# Reading the interface of a minibinder for a TlpA family reductase

The target was a TlpA family protein disulfide reductase from Sphingobacteriaceae.

Target sequence: MRGQVVLIDFWGSWCGPCKVSMPHLKGLYSKYKENGFEIVGIAQEHGKTLEVSKNSWNNAIGELGLEWINVLNNDGKEQFDIVKAYHVRGFPTKILLDEEGKVLLRVTASATNDIDRALQDIYGF

Starting minibinder: QPFFRFSVSRLDLSEEEFRELWREFIGFLRAYRRAARNGSSRPRREIREAVRLLLALLISRPRRR

The 65-residue binder rested on the target through two helices. In helix 1, W22 lay against target V6 and the stretch from L97 to G101, while L29 touched target V6, E38, V40 and I69. In helix 2, R48 formed a salt bridge with target D75, R52 hydrogen-bonded to the surrounding backbone, and L55, A56 and I59 covered a patch including target F80, I82 and Y86.

All structures and effects on binding described here came from prediction, not from laboratory tests. Each mutant was made from the current lead, initially the starting design, and compared with it.

## 1. I59->Q

Versus the current lead, the I59->Q mutant was predicted to be the weaker binder. The helix 2 isoleucine had packed against target F80, A85 and Y86. Glutamine gained a hydrogen bond to the A85 backbone but lost F80, suggesting that a polar amide was a poor trade on this largely nonpolar patch.

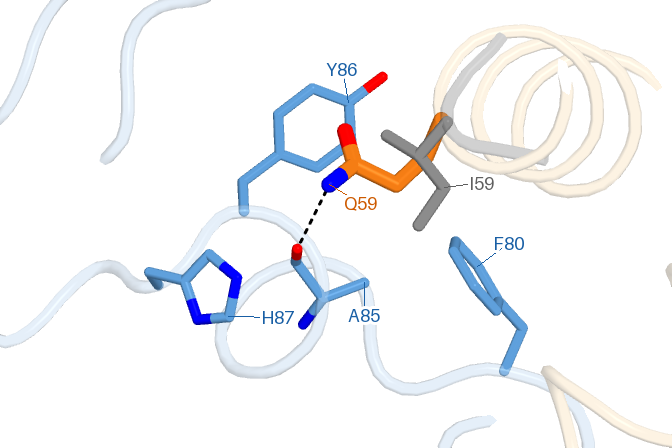
I59->Q beside target F80, A85, Y86 and H87, with the old side chain gray, the new one orange and target residues blue. Each close-up shows one of several predicted models, with close polar atoms joined by dashes; the description keeps to bonds found in a majority of the models.

## 2. F25->I

Our model estimated that F25->I greatly diminished binding. This helix 1 phenylalanine had only grazed target V40, and the mutant could not be placed reliably. So faint a contact did not explain the loss; the ring may have supported the binder's own fold.

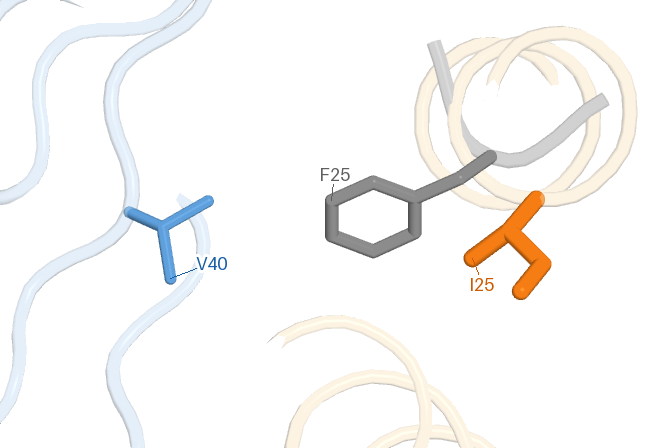
F25->I near target V40.

## 3. R48->K

The binder carrying R48->K was predicted to underperform the current lead. Arginine had lain against target V71 and paired with target D75, whereas the lysine mutant had no dependable pose. Since both are positive, arginine's reach or its broad, hydrogen-bonding guanidinium group probably mattered.

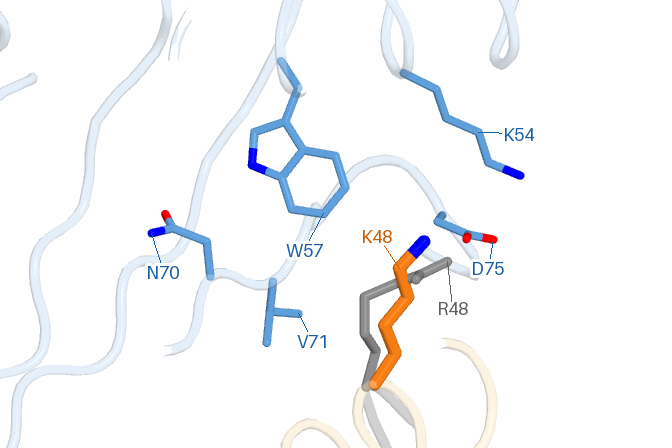
R48->K among target K54, W57, N70, V71 and D75.

## 4. R48->S and L55->D

Against the current lead, the mutant with R48->S and L55->D was predicted to be much weaker, and its placement was uncertain. Serine could not offer the salt bridge to target D75, and aspartate put a charge where leucine had touched target I82 and Y86. Either could have been costly.

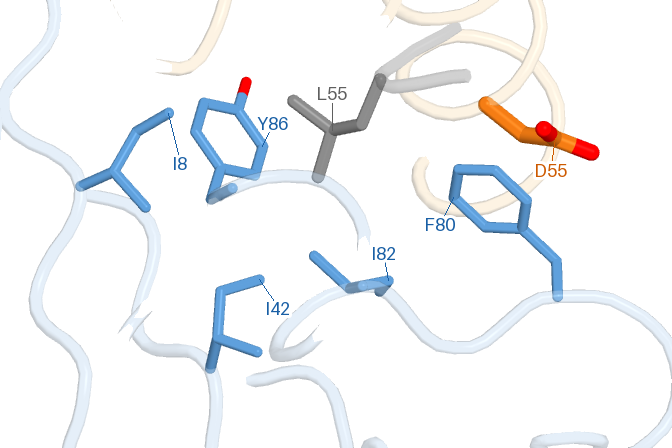
L55->D among target I8, I42, F80, I82 and Y86.

## 5. A56->E and I59->A

Our model estimated that A56->E with I59->A greatly boosted binding, and this mutant became the current lead. Glutamate still rested on target F80, while the new alanine kept only target Y86. Binder R52 gained packing on target V71 as R48 lost it, and contacts from binder F28 to target I69 and binder R52 to target N73 disappeared.

The contacts did not readily explain the gain. Alanine favors helices and may have let helix 2 settle better, but neither mutation was tested alone.

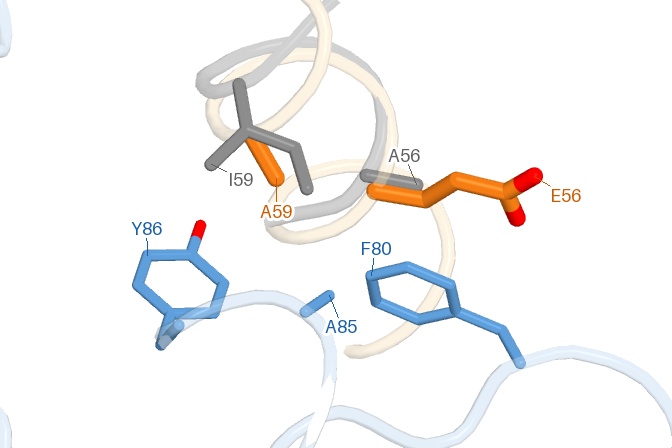
I59->A and A56->E beside target F80, A85 and Y86.

## 6. F25->I and R48->K

Carrying F25->I and R48->K, the binder was predicted to fall far short of the current lead. No reliable pose remained in which to look for the old light touch on target V40 or the salt bridge to target D75. Each mutation had been unfavorable alone, and the improved background did not rescue the pair.

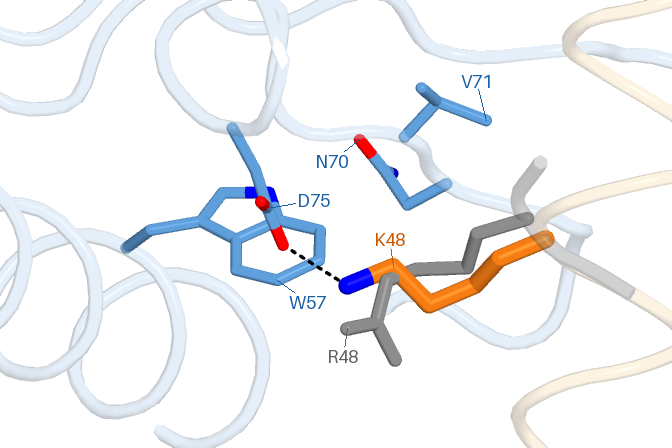
R48->K near target W57, N70, V71 and D75.

## 7. I26->V, R42->S and E56->H

Versus the current lead, the mutant with I26->V, R42->S and E56->H was expected to bind far more weakly. Valine kept target Q4 but no longer reached V6 or E99. Serine only brushed target N58, where arginine had hydrogen-bonded and also packed on W57 and I61. Histidine stayed on target F80, but binder R48 lost its salt bridge. The shorter side chains plausibly thinned the interface, though the blame could not be divided.

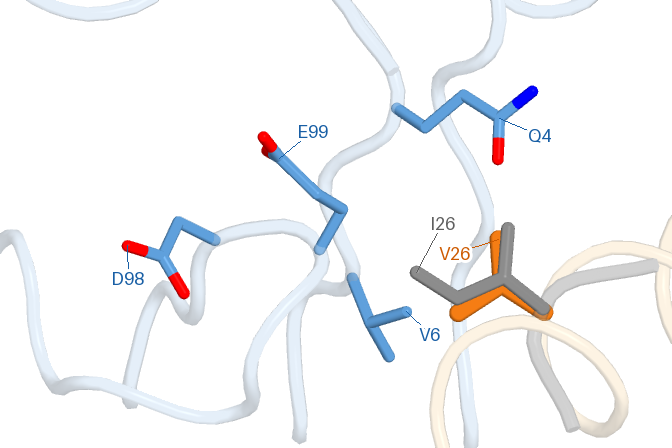
I26->V near target Q4, V6, D98 and E99.

## 8. W22->Y

Our model estimated that W22->Y boosted binding, making this mutant the current lead. Tyrosine gave up target V6 but kept the packing on target L97, E99, E100 and G101 and the hydrogen bond to the D98 backbone. A smaller aromatic that still donates a hydrogen bond may have fitted this loop better.

The pose also shifted. Binder Y32 reached target W68 and binder V51 reached target I69, while binder R19, I26 and L29 each lost some packing.

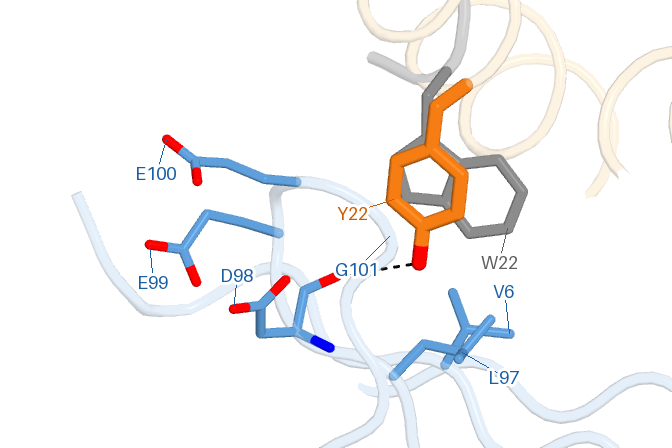
W22->Y against target V6, L97, D98, E99, E100 and G101.

## 9. L29->M and R52->Q

The binder carrying L29->M and R52->Q was predicted to underperform the current lead badly, with no trustworthy pose. Leucine had packed on target V6 and E38. Arginine had hydrogen-bonded to the backbone of target N73, D75, G76 and F80, a network that shorter, neutral glutamine probably could not span. Methionine may also have contributed.

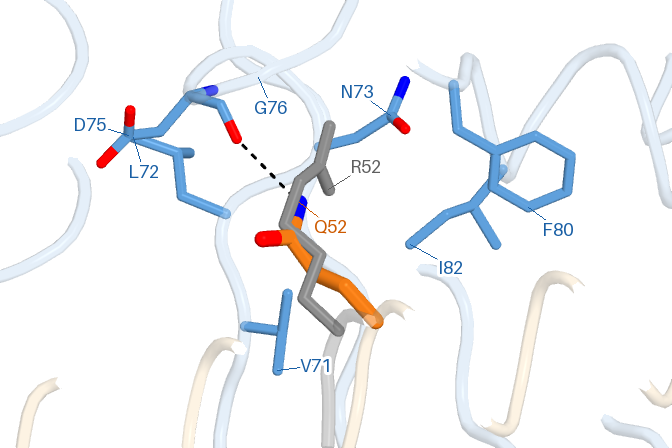
R52->Q beside target V71, L72, N73, D75, G76, F80 and I82.

## 10. R30->K, R48->H and V51->E

Relative to the current lead, the mutant with R30->K, R48->H and V51->E was predicted to be a far weaker binder and could not be positioned with confidence. Binder R30 had touched target Q4, and both R48 and V51 had touched target I69. Glutamate beside that hydrophobic residue was one plausible liability, and the loss of R48 another.

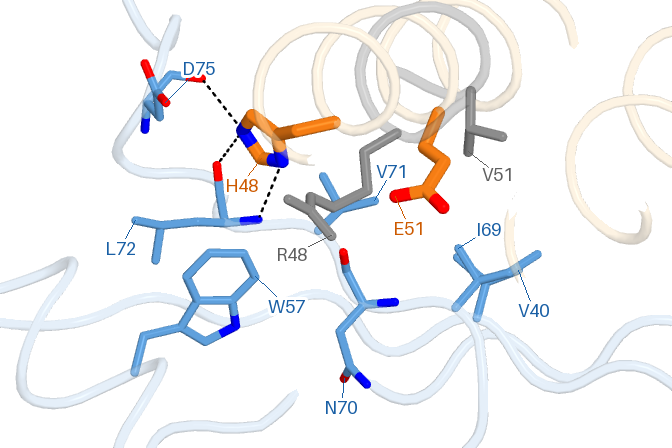
R48->H and V51->E near target V40, W57, I69, N70, V71, L72 and D75.

## 11. R5->K, F18->T and L55->V

Our model estimated that R5->K, F18->T and L55->V together diminished binding. Binder position 5 had no stable target contact either way. Threonine lost the phenylalanine's packing on target G101, while valine added packing on target I82 and Y86 and kept the backbone hydrogen bond. Binder R52 exchanged bonds to target N73 and G76 for one to L72. The missing ring, or the lower helix propensity of threonine and valine, may have outweighed the gains.

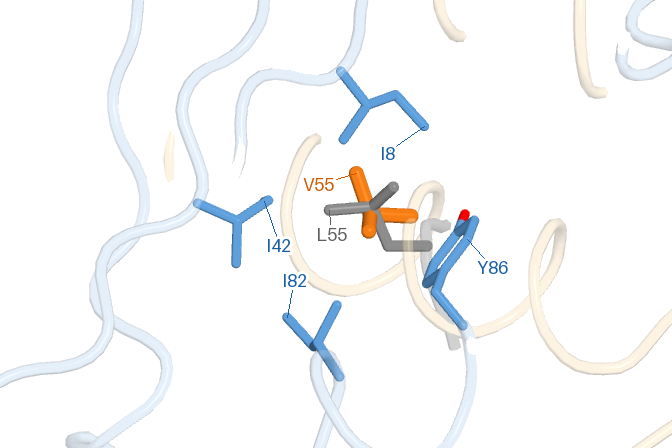
L55->V among target I8, I42, I82 and Y86.

## 12. R5->E, F18->M and R30->F

With R5->E, F18->M and R30->F, the binder was predicted to trail the current lead by a wide margin. Position 5 stayed clear of the target, and methionine lost target G101. The new phenylalanine barely met target K33, whereas arginine had packed on target Q4, so a ring may have been ill suited to this polar edge. New hydrogen bonds from binder R33 and R61 evidently did not compensate.

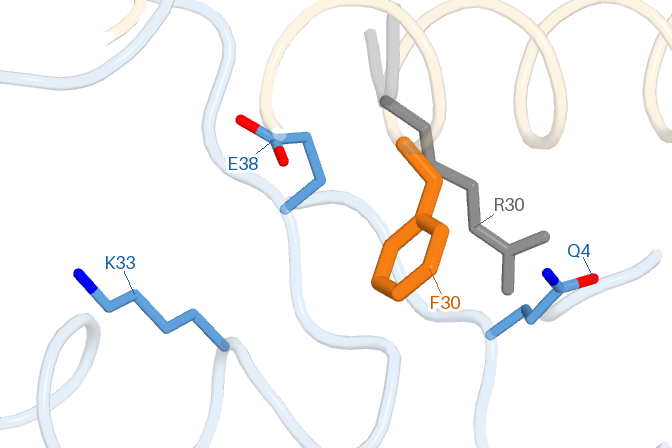
R30->F near target Q4, K33 and E38.

## 13. R30->V, V51->K and R52->Q

Versus the current lead, the mutant with R30->V, V51->K and R52->Q was expected to be much weaker, and its pose was unresolved. It replaced the side chains that had met target Q4, I69 and the backbone around D75. The result fitted a need for R52 and a nonpolar position 51, without isolating either.

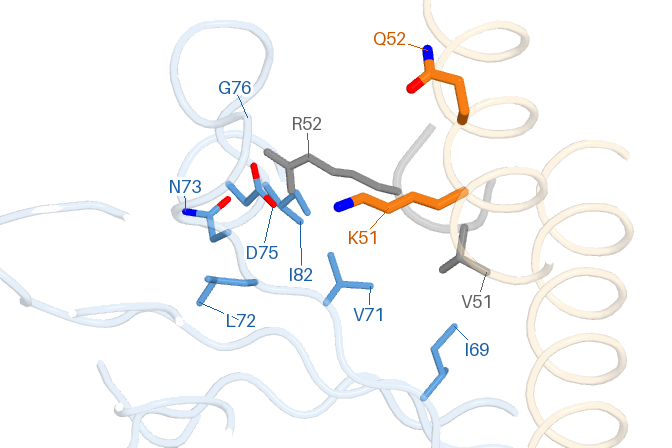
R52->Q and V51->K laid onto the earlier design's pose, near target I69, V71, L72, N73, D75, G76 and I82.

## 14. I47->W, L58->Y and A59->G

Our model estimated that I47->W, L58->Y and A59->G sharply diminished binding. Like their predecessors, tryptophan only skimmed target I69 and tyrosine only skimmed target Y86. Glycine lost alanine's packing on target Y86, barely reached F80 and may have loosened helix 2. New contacts from binder R37, R48 and V51 were apparently insufficient.

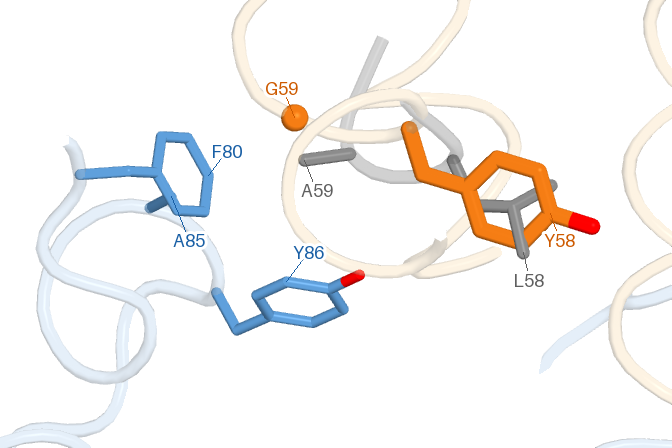
A59->G and L58->Y beside target F80, A85 and Y86.

## 15. R65->Q

The binder carrying R65->Q was predicted to roughly match the current lead, which was retained. Neither side chain made lasting contact with the target from the binder's C-terminal end, which probably explained the indifference.

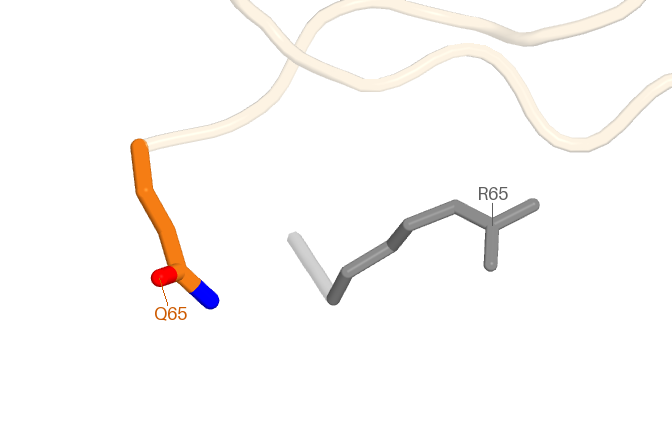
R65->Q with the old binder laid onto the new pose and no target residue close enough to draw.

## 16. R48->E

Compared with the current lead, the R48->E mutant was predicted to be far weaker. Arginine had packed on target I69; glutamate lay on target V71, with its negative charge close to target D75. Repulsion was a likely cause, though the lysine result had suggested that charge was not everything here. Binder I26 also lost target V6, and binder R52 traded target G76 for L72.

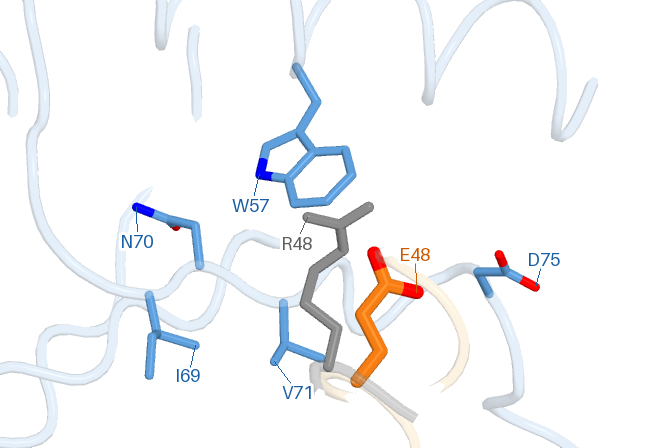
R48->E among target W57, I69, N70, V71 and D75.

## 17. I26->L, P62->I and R65->Q

Our model estimated that I26->L, P62->I and R65->Q boosted binding, and the mutant became the current lead. Leucine kept target Q4 but lost V6. Isoleucine packed on target Y86 and L97, where proline had made no steady contact. Glutamine now lay against target K102 and V103 and hydrogen-bonded to the G101 and V103 backbone, while binder R63 reached target H87.

Since R65->Q alone had changed little, removing the proline may have steadied the end of helix 2 and brought the tail into reach. That explanation was not tested separately.

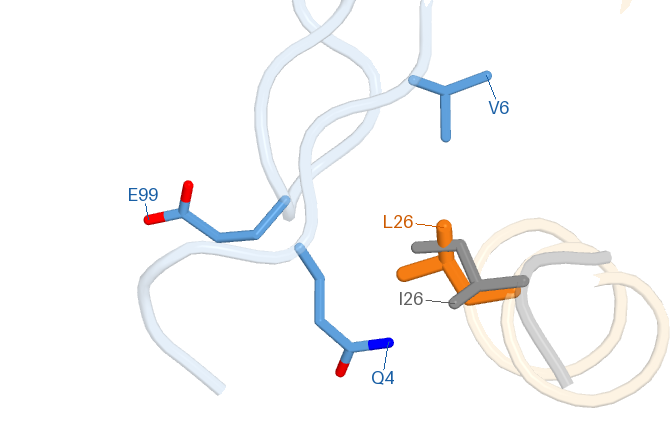
I26->L near target Q4, V6 and E99.

## What the predictions favored

The best design carried W22->Y, I26->L, A56->E, I59->A, P62->I and R65->Q. Its interface was modelled with confidence, and it was predicted to bind far better than the starting design.

Final sequence: QPFFRFSVSRLDLSEEEFRELYREFLGFLRAYRRAARNGSSRPRREIREAVRLLLELLASRIRRQ

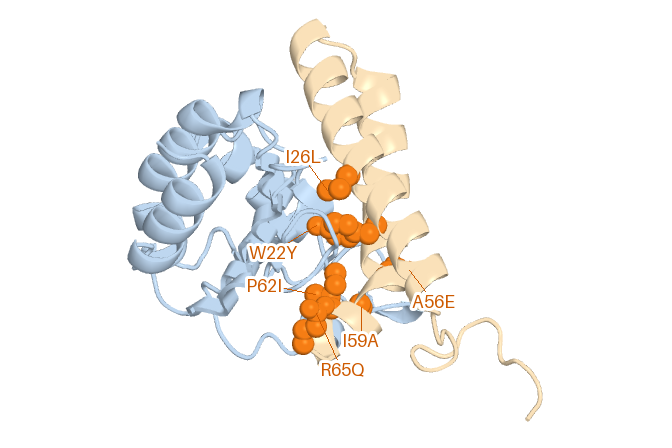
The whole final complex, with the target pale blue, the binder pale orange and side chains that differ from the start as orange spheres.

On helix 1, the predictions favored tyrosine at 22 against the target's L97 to G101 stretch, and phenylalanine at 25, which finally packed on target V6. On helix 2, they favored arginine at 48, near target I69, N70 and D75.

Evidence from combined mutations was less direct. It supported arginine at binder position 52 for the backbone around target D75, F18 on target G101, R30 by target Q4, and nonpolar side chains at 29, 51 and 55. It also supported E56 on target F80, A59 and I62 against target Y86, and Q65 once the tail could reach the target.

The clearest things to avoid were isoleucine at 25, glutamate or even lysine at 48, and glutamine at 59. Mutants with a charge at 51 or 55, glutamine at 52 or glycine at 59 also fared poorly. Overall, the predictions favored modestly sized side chains on the target's hydrophobic patches, with long arginines reaching its exposed backbone and acidic groups.